The binder covers a patch of a thioredoxin family protein from Anaerobiospirillum where strands and loops lie beside a helix near the C-terminus, a surface of nonpolar side chains mixed with charged ones. All structures and outcomes here are predicted by computer, and none comes from a binding experiment.

The target's sequence is: MVFTGLEQSLVGGVDERACSLDENAPLATVDAADEEMTEQEAASISSILVIGNGCRLCHELYRETLQATSMLGIACDVKHVTDVHEAKQYNITRNPALMVNGVVLCAALRLRSNDLAKLMTAFVKHGKIMC

The starting binder, a 74-residue minibinder, is: SPSAEEARRASSEAEEFFREWAEILIRYYADLIREGELTERELEEIIEQLAANFPEHQRRIFRRYFREALRRNQ

Here is the predicted structure of the unmutated complex.
């Protein structure tokens, strides 16, 4: 049974209440599978970079990231940045790095796709921290 | 100032994410340290790289959650 649509058909036109009372929004607590990413949330990811020097760990992170984005329904392409001059602009001190919407989520590590999916979901649901 | 209120609210949301983030990553880092493939000094450098995306107040909180998670996993 899917409970995704019409219960919450109300579009958030003007949301001063949502801004001031979001910690208490009952809509988010209704039976939701906490680790699922909605289509709106998936669309909020607009940039995914796997940055490295092309080593084995870099390629493994890239592959796991592709699988995680597929699992989550994310349409954003995953870019594998291996060109030294391009990678330099991101100031990465440890290879490889995963950068989502400009935030480095992991470095010097290859996460498994299941853990990447959890991390990206948490990032999207709490992503205001990058502001 | 309004920035003080916003900073407190953003910090609370950041703490929830930082906890989840640290718990996911620290298992991997703790394993690498245990296997001799990463030193604690190298992990501190990585934590600083991850923290660099945040304002100074949040960096302190971020560092705290990672260090506490590391201690629990050693």
């Amino acid at each position: 049974m899917v409970f995704t649509g019409l219960e919450q058909s109300l579009v958030g036109g003007v949301d001063e209440r949502a801004c001031s009372l979001d910690e208490n929004a009952p809509l988010a607590t209704v039976d939701a599978a906490d680790e699922e990413m909605t289509e709106q949330e998936a669309a909020s990811i607009s940039s995914i970079l796997v940055i490295g020097n092309g080593c084995r760990l870099c390629h493994e992170l890239y592959r796991e990231t592709l699988q995680a984005t597929s699992m989550l329904g994310i349409a954003c392409d995953v870019k594998h940045v291996t060109d030294v001059h391009e990678a330099k602009q991101y100031n990465i001190t440890r290879n490889p790095a995963l950068m989502v919407n400009g935030v480095v989520l992991c470095a010097a590590l290859r996460l498994r796709s299941n853990d990447l999916a959890k991390l990206m979901t948490a990032f999207v649901k709490h992503g205001k921290i990058m502001c | 100032s309004p920035s003080a209120e916003e900073a407190r609210r953003a910090s609370s949301e950041a703490e929830e994410f930082f906890r989840e983030w640290a718990e996911i990553l620290i298992r991997y880092y703790a394993d690498l340290i245990r296997e001799g493939e990463l030193t604690e000094r190298e992990l501190e450098e990585i934590i600083e790289q991850l923290a660099a995306n945040f304002p100074e107040h949040q960096r302190r909180i971020f560092r705290r959650y990672f260090r506490e998670a590391l201690r629990r996993n050693q």

Its first two helices face the target. Each mutant changes the binder and is compared with the current lead, initially this starting design.

What happens with Y28F and E45D? The mutant ranks far lower. Binder Tyr28, in the first helix, hydrogen-bonds to target Asp115 and the Arg112 backbone; phenylalanine lacks the hydroxyl and keeps only packing contacts. In the second helix, the shorter Asp45 loses the salt bridge to target Arg94, and binder Arg27 also loses its bridge to Asp115. Any of these losses could contribute.

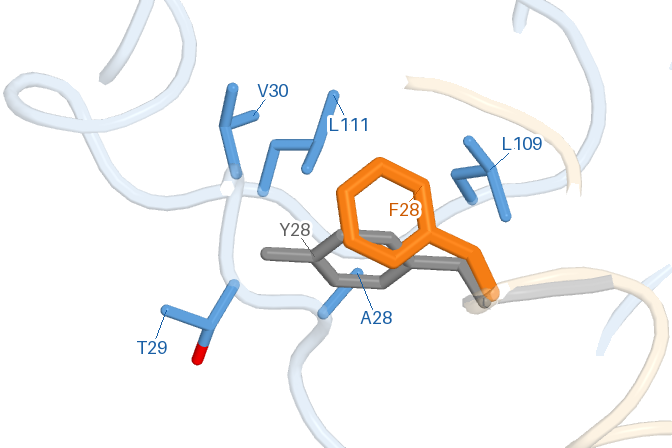
Y28F near target Val30, Leu109 and Leu111, with the old side chain gray, the new one orange and target residues blue. These views use one predicted model apiece and draw its polar contacts as dashes; only those that persist from model to model count as bonds in the text.

How do E45S and L50H fare? They rank far lower. Serine cannot form the salt bridge with target Arg94. In the second helix, His50 touches target Val104 and Cys106 as leucine did, but its polar ring may suit that nonpolar spot poorly.

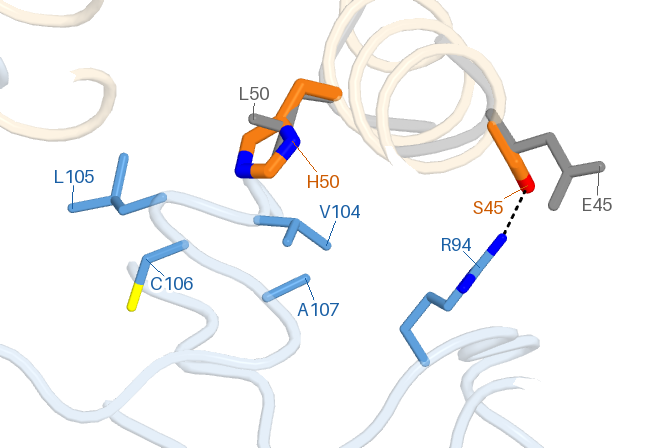
L50H and E45S with target Arg94, Val104 and Cys106.

What about Y28D with Q49M? The ranking hardly moves. Asp28 gives up tyrosine's hydrogen bonds and puts a negative charge near target Asp115. Met49, in the second helix, still rests against target Ile92 and Thr93 but loses glutamine's hydrogen bonds. The contacts do not explain why this is tolerated.

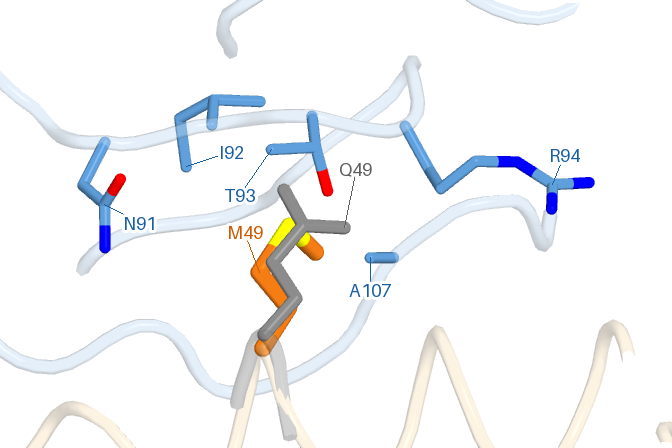
Q49M beside target Ile92, Thr93 and Arg94.

Where do Y28L and E42D land? This mutant ranks lower. Leu28 contacts target Ala28, Thr29, Val30 and Leu109, with no hydrogen bonds, while Asp42 in the second helix preserves the salt bridge to target Arg94. The binder shifts and its Trp21 loses a backbone hydrogen bond to target Leu105, so the cost may be spread around.

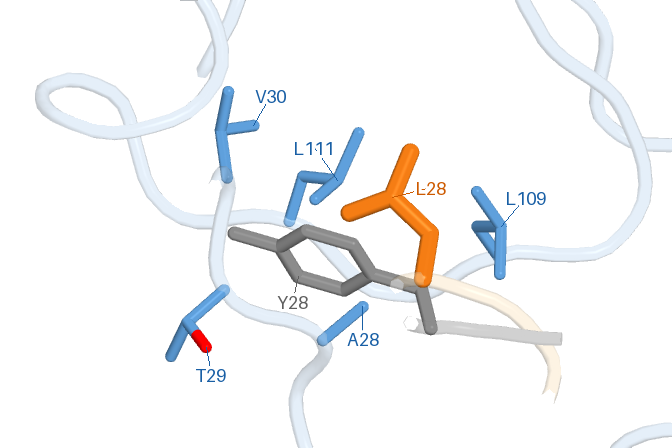
Y28L among target Ala28, Thr29, Val30 and Leu109.

What comes of S11R and E16R, both in the first helix? The pair ranks higher and becomes the current lead. Arg11 only grazes target Leu21. Where glutamate scarcely reached target His126, Arg16 lies against it and forms a salt bridge with target Glu35. Binder Glu13 and Phe17 gain contacts too, suggesting that this stretch sits more snugly.

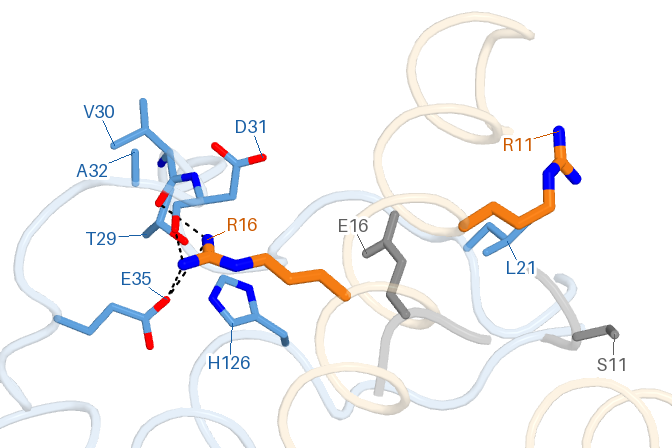
E16R and S11R with target Leu21, Glu35 and His126.

How does Y28D do alongside N53Q? It ranks about level with the current lead. Asp28 again trades hydrogen bonds for a like charge near target Asp115. Gln53, in the second helix, keeps asparagine's hydrogen bond to the target's Val104 backbone. Tyrosine's bonds therefore seem dispensable, at least in these combinations.

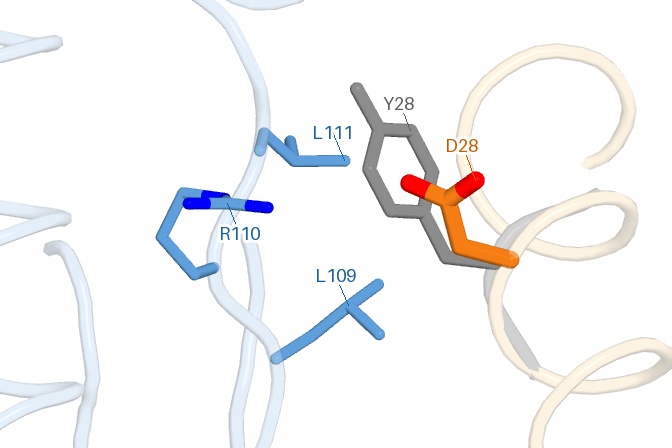
Y28D near target Leu109, Arg110 and Leu111.

What do A7W and A14M do? They rank higher, and both are carried forward. These first-helix alanines made little or no contact in the previous lead, whereas Trp7 and Met14 both reach target Met130. Larger nonpolar side chains plausibly cover more of that flexible, greasy residue, though their shares cannot be separated.

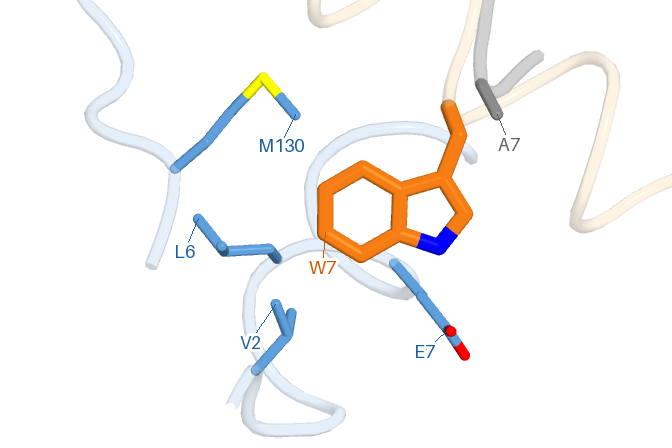
A7W with target Val2, Leu6, Glu7 and Met130.

And E6P with L50A? The result ranks far lower. Binder position 6 has no lasting contact before or after, though proline could disturb the first helix. Alanine is too short to replace Leu50 against target Val104 and Cys106, and the binder moves, perhaps because that space is left unfilled.

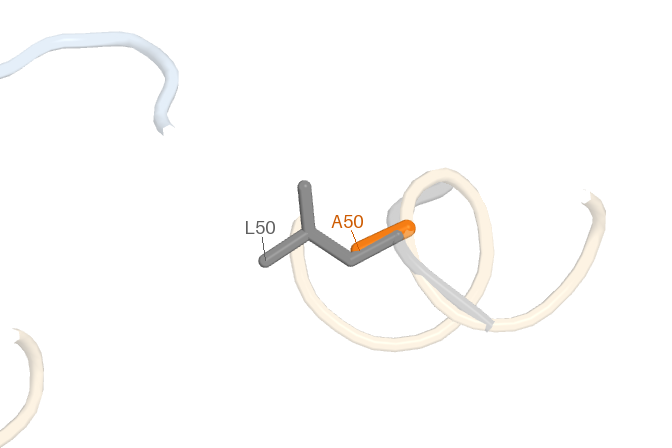
L50A, with no target residue near enough to be drawn.

How does the first helix take E23P and R27K? This pair ranks far lower. Glu23 only brushed target Val30; Pro23 touches target Ala28, but proline in mid-helix removes a backbone hydrogen bond. Lys27 keeps arginine's charge yet loses its salt bridge to target Asp115. Either could underlie the shift in pose.

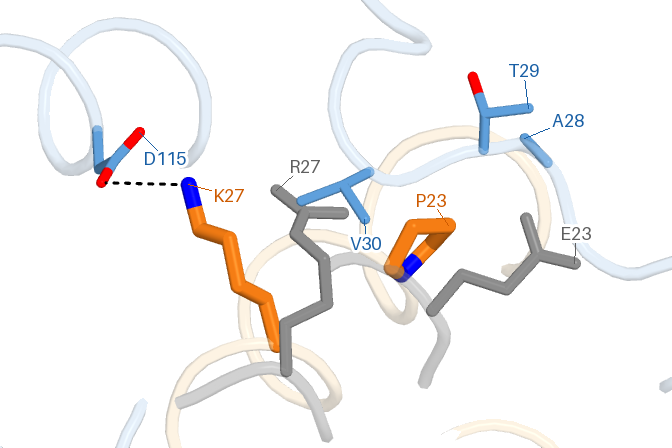
R27K and E23P with target Ala28, Val30 and Asp115.

What is the effect of R9F and L25F? The mutant ranks lower. Binder position 9 stays clear of the target, so phenylalanine there probably leaves a nonpolar ring exposed. Phe25, in the first helix, keeps leucine's contacts with target Cys106 and Leu111 and adds Leu109 and Leu119. Those gains do not explain the drop, although crowding is possible.

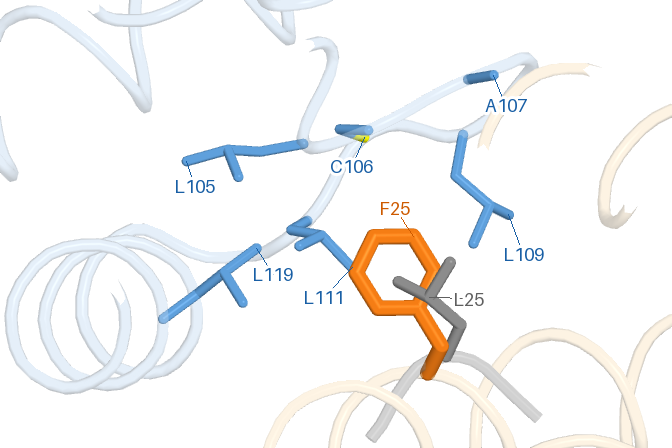
L25F among target Cys106, Leu109, Leu111 and Leu119.

How do L38F and I46E compare? They rank about the same. Binder position 38, in a loop, just skims target Arg94 either way. In the second helix, Glu46 gains a salt bridge to Arg94 but gives up isoleucine's contact with target Ala108, which may be an even exchange.

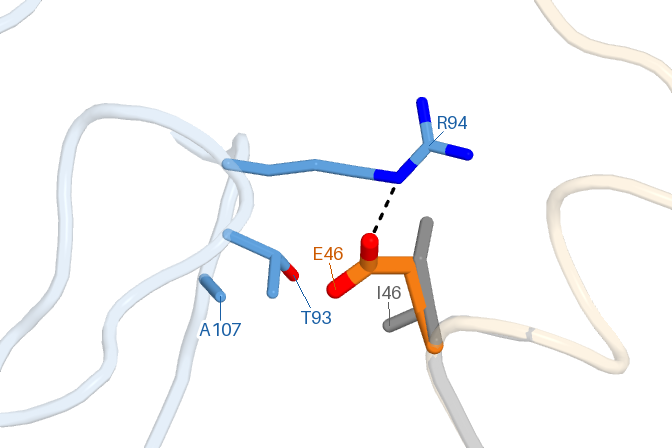
I46E beside target Thr93, Arg94 and Ala107.

What follows from F17V and L25A? The design ranks far lower. Phe17, in the first helix, spans target Ala122, Phe123, His126 and Gly127; valine reaches only Ala122 and His126. Ala25 loses leucine's hold on target Cys106 and Leu111. The binder shifts, consistent with too little nonpolar bulk to seat the helix.

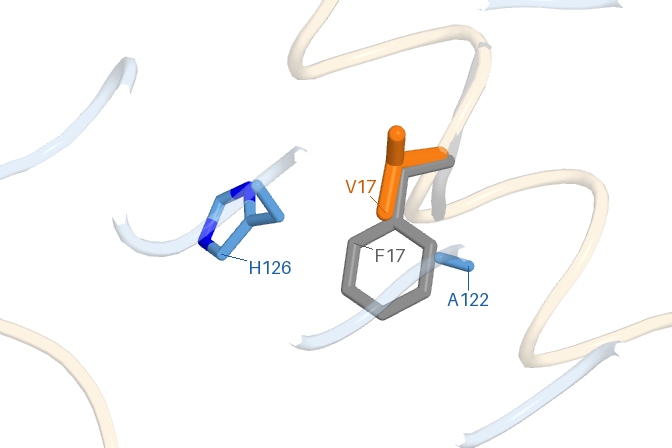
F17V against target Ala122 and His126.

Where do L50K and N53D rank? They rank lower. Lys50 swaps packing on target Val104 and Cys106 for a hydrogen bond to the Val104 backbone. Asp53 loses asparagine's bond to that backbone and its contact with target Val103. The pose changes, and charges seem a poor match for this strand.

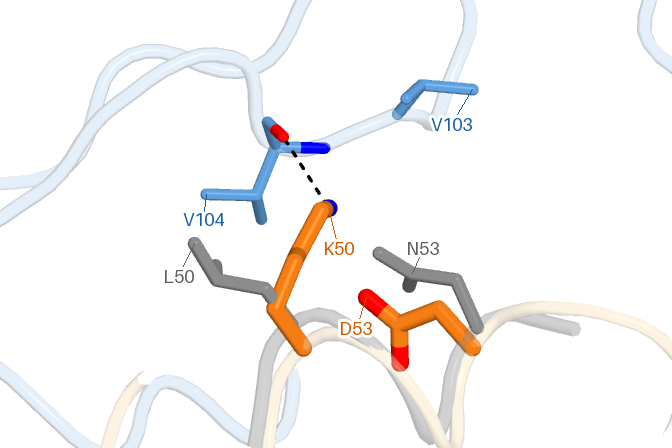
L50K and N53D with target Val103 and Val104.

What about A10Y plus R16F? The rank is essentially unchanged. Tyr10, in the first helix, reaches target Met130, which alanine hardly did. Phe16 loses arginine's hydrogen bond to target His126 but packs against it, Val30 and Ala32. The binder shifts and its Glu45 parts from target Arg94, so gains and losses may cancel.

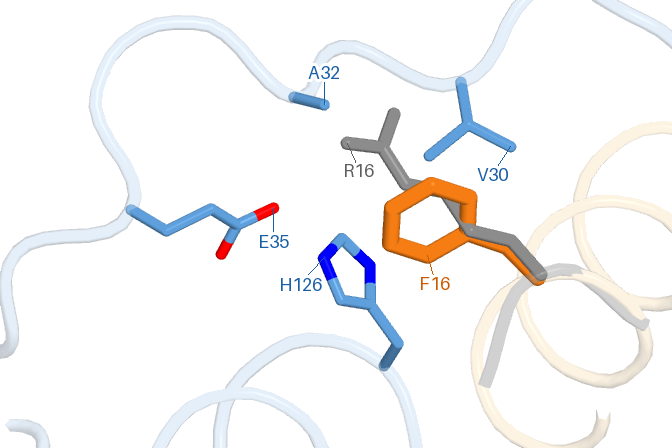
R16F among target Val30, Ala32, Glu35 and His126.

How do E20D and Y28W turn out? Together they rank lower. In the first helix, the shorter Asp20 loses contact with target Val30 and Ala122 while staying near the like-charged Glu35. Trp28 still hydrogen-bonds to target Asp115 but not to the Arg112 backbone. Since aspartate is tolerated at 28, that lost bond is an unconvincing explanation alone.

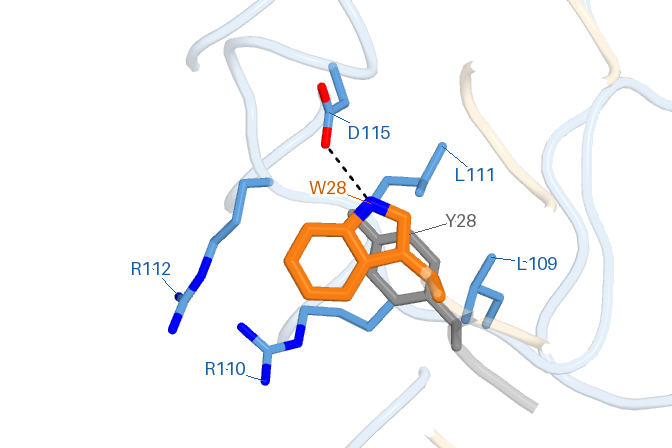
Y28W with target Leu109, Leu111, Arg112 and Asp115.

What happens with W21M and Q49E? The mutant ranks higher and takes over as the current lead. In the first helix, Met21 keeps tryptophan's packing on target Leu105 and Leu119, without the backbone hydrogen bond. Glu49 still hydrogen-bonds to target Thr93 and now forms a salt bridge with Arg94. The binder resettles, possibly helped by the charge pairing, the more flexible side chain, or both.

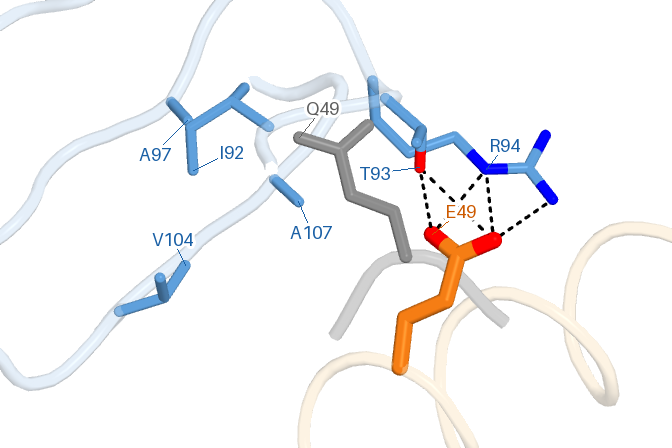
Q49E near target Ile92, Thr93 and Arg94.

How do E20G and L32K fare? Their rank is little different. Gly20 abandons glutamate's contact with target Ala122, while Lys32, later in the first helix, leans on target Leu109, which leucine only brushed. Both positions appear peripheral, though the changes could offset each other.

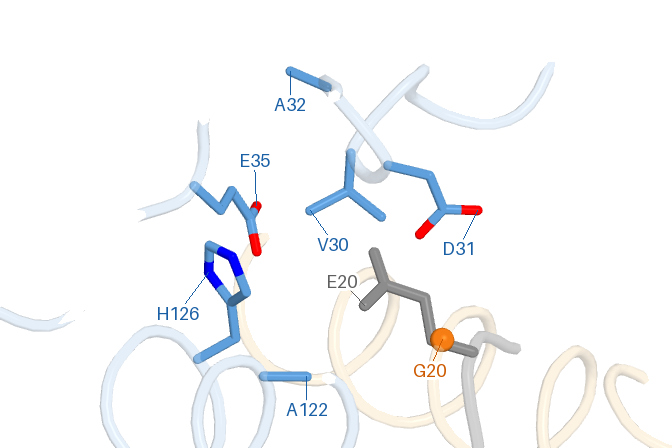
E20G near target Val30, Glu35, Ala122 and His126.

And E15Q with Q58M? The mutant ranks about even with the current lead. Glu15, in the first helix, scarcely touched target Leu27, and Gln15 instead rests on target Leu21. Met58, in the third helix, grazes Leu21 where glutamine made no lasting contact. These edge contacts, and the accompanying shift, seem to add little.

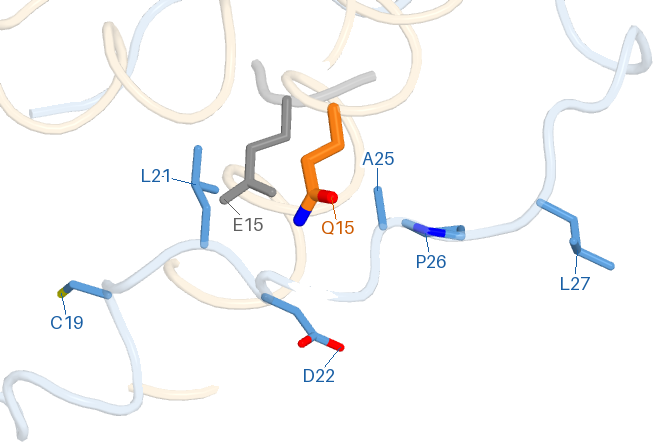
E15Q beside target Leu21, Asp22 and Leu27.

What do I46Q and L50I bring? They rank lower. Gln46 lies against target Arg94 as isoleucine did. Ile50, branched closer to its backbone than leucine, loses target Cys106 and only skims Val104, and binder Glu49 loses its salt bridge to Arg94. Shape, as well as greasiness, may matter at position 50.

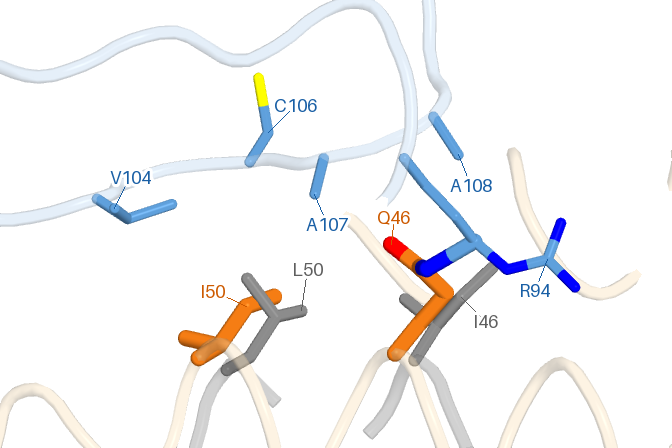
I46Q and L50I with target Arg94, Val104 and Cys106.

The best design overall carries A7W, S11R, A14M, E16R, W21M and Q49E. It ranks far higher than the start, and its interface is predicted with confidence.

Its sequence is: SPSAEEWRRARSEMERFFREMAEILIRYYADLIREGELTERELEEIIEELAANFPEHQRRIFRRYFREALRRNQ

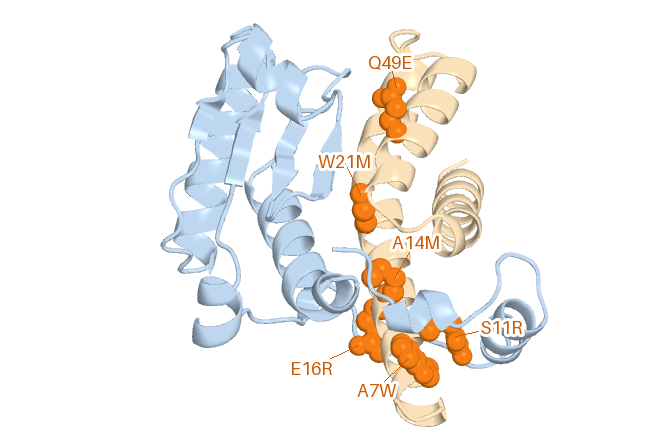
The final complex, with the target pale blue, the binder pale orange and side chains that differ from the start as orange spheres.

The predictions favor a well-fitted nonpolar center. On the binder, that means Phe17 against target Ala122, Phe123 and His126, Met21 against Leu105 and Leu119, Leu25 against Cys106 and Leu111, and Leu50 against Val104 and Cys106. Every mutant that replaces Leu25 or Leu50 ranks lower, though each carries another mutation. Larger nonpolar side chains near target Met130, such as binder Met14, also appear welcome.

Around that center, the predictions favor binder glutamates at 45 and 49 facing target Arg94, Arg27 facing target Asp115, and an amide at 53 bonding to the target's Val104 backbone. Binder position 28 is ambiguous: tyrosine is retained and aspartate tolerated, while mutants with phenylalanine, leucine or tryptophan rank lower. The changes that appear best avoided are shrinking the central side chains at 17, 25 and 50, putting polar or charged groups at 50, shortening Glu45, and placing proline in the first helix.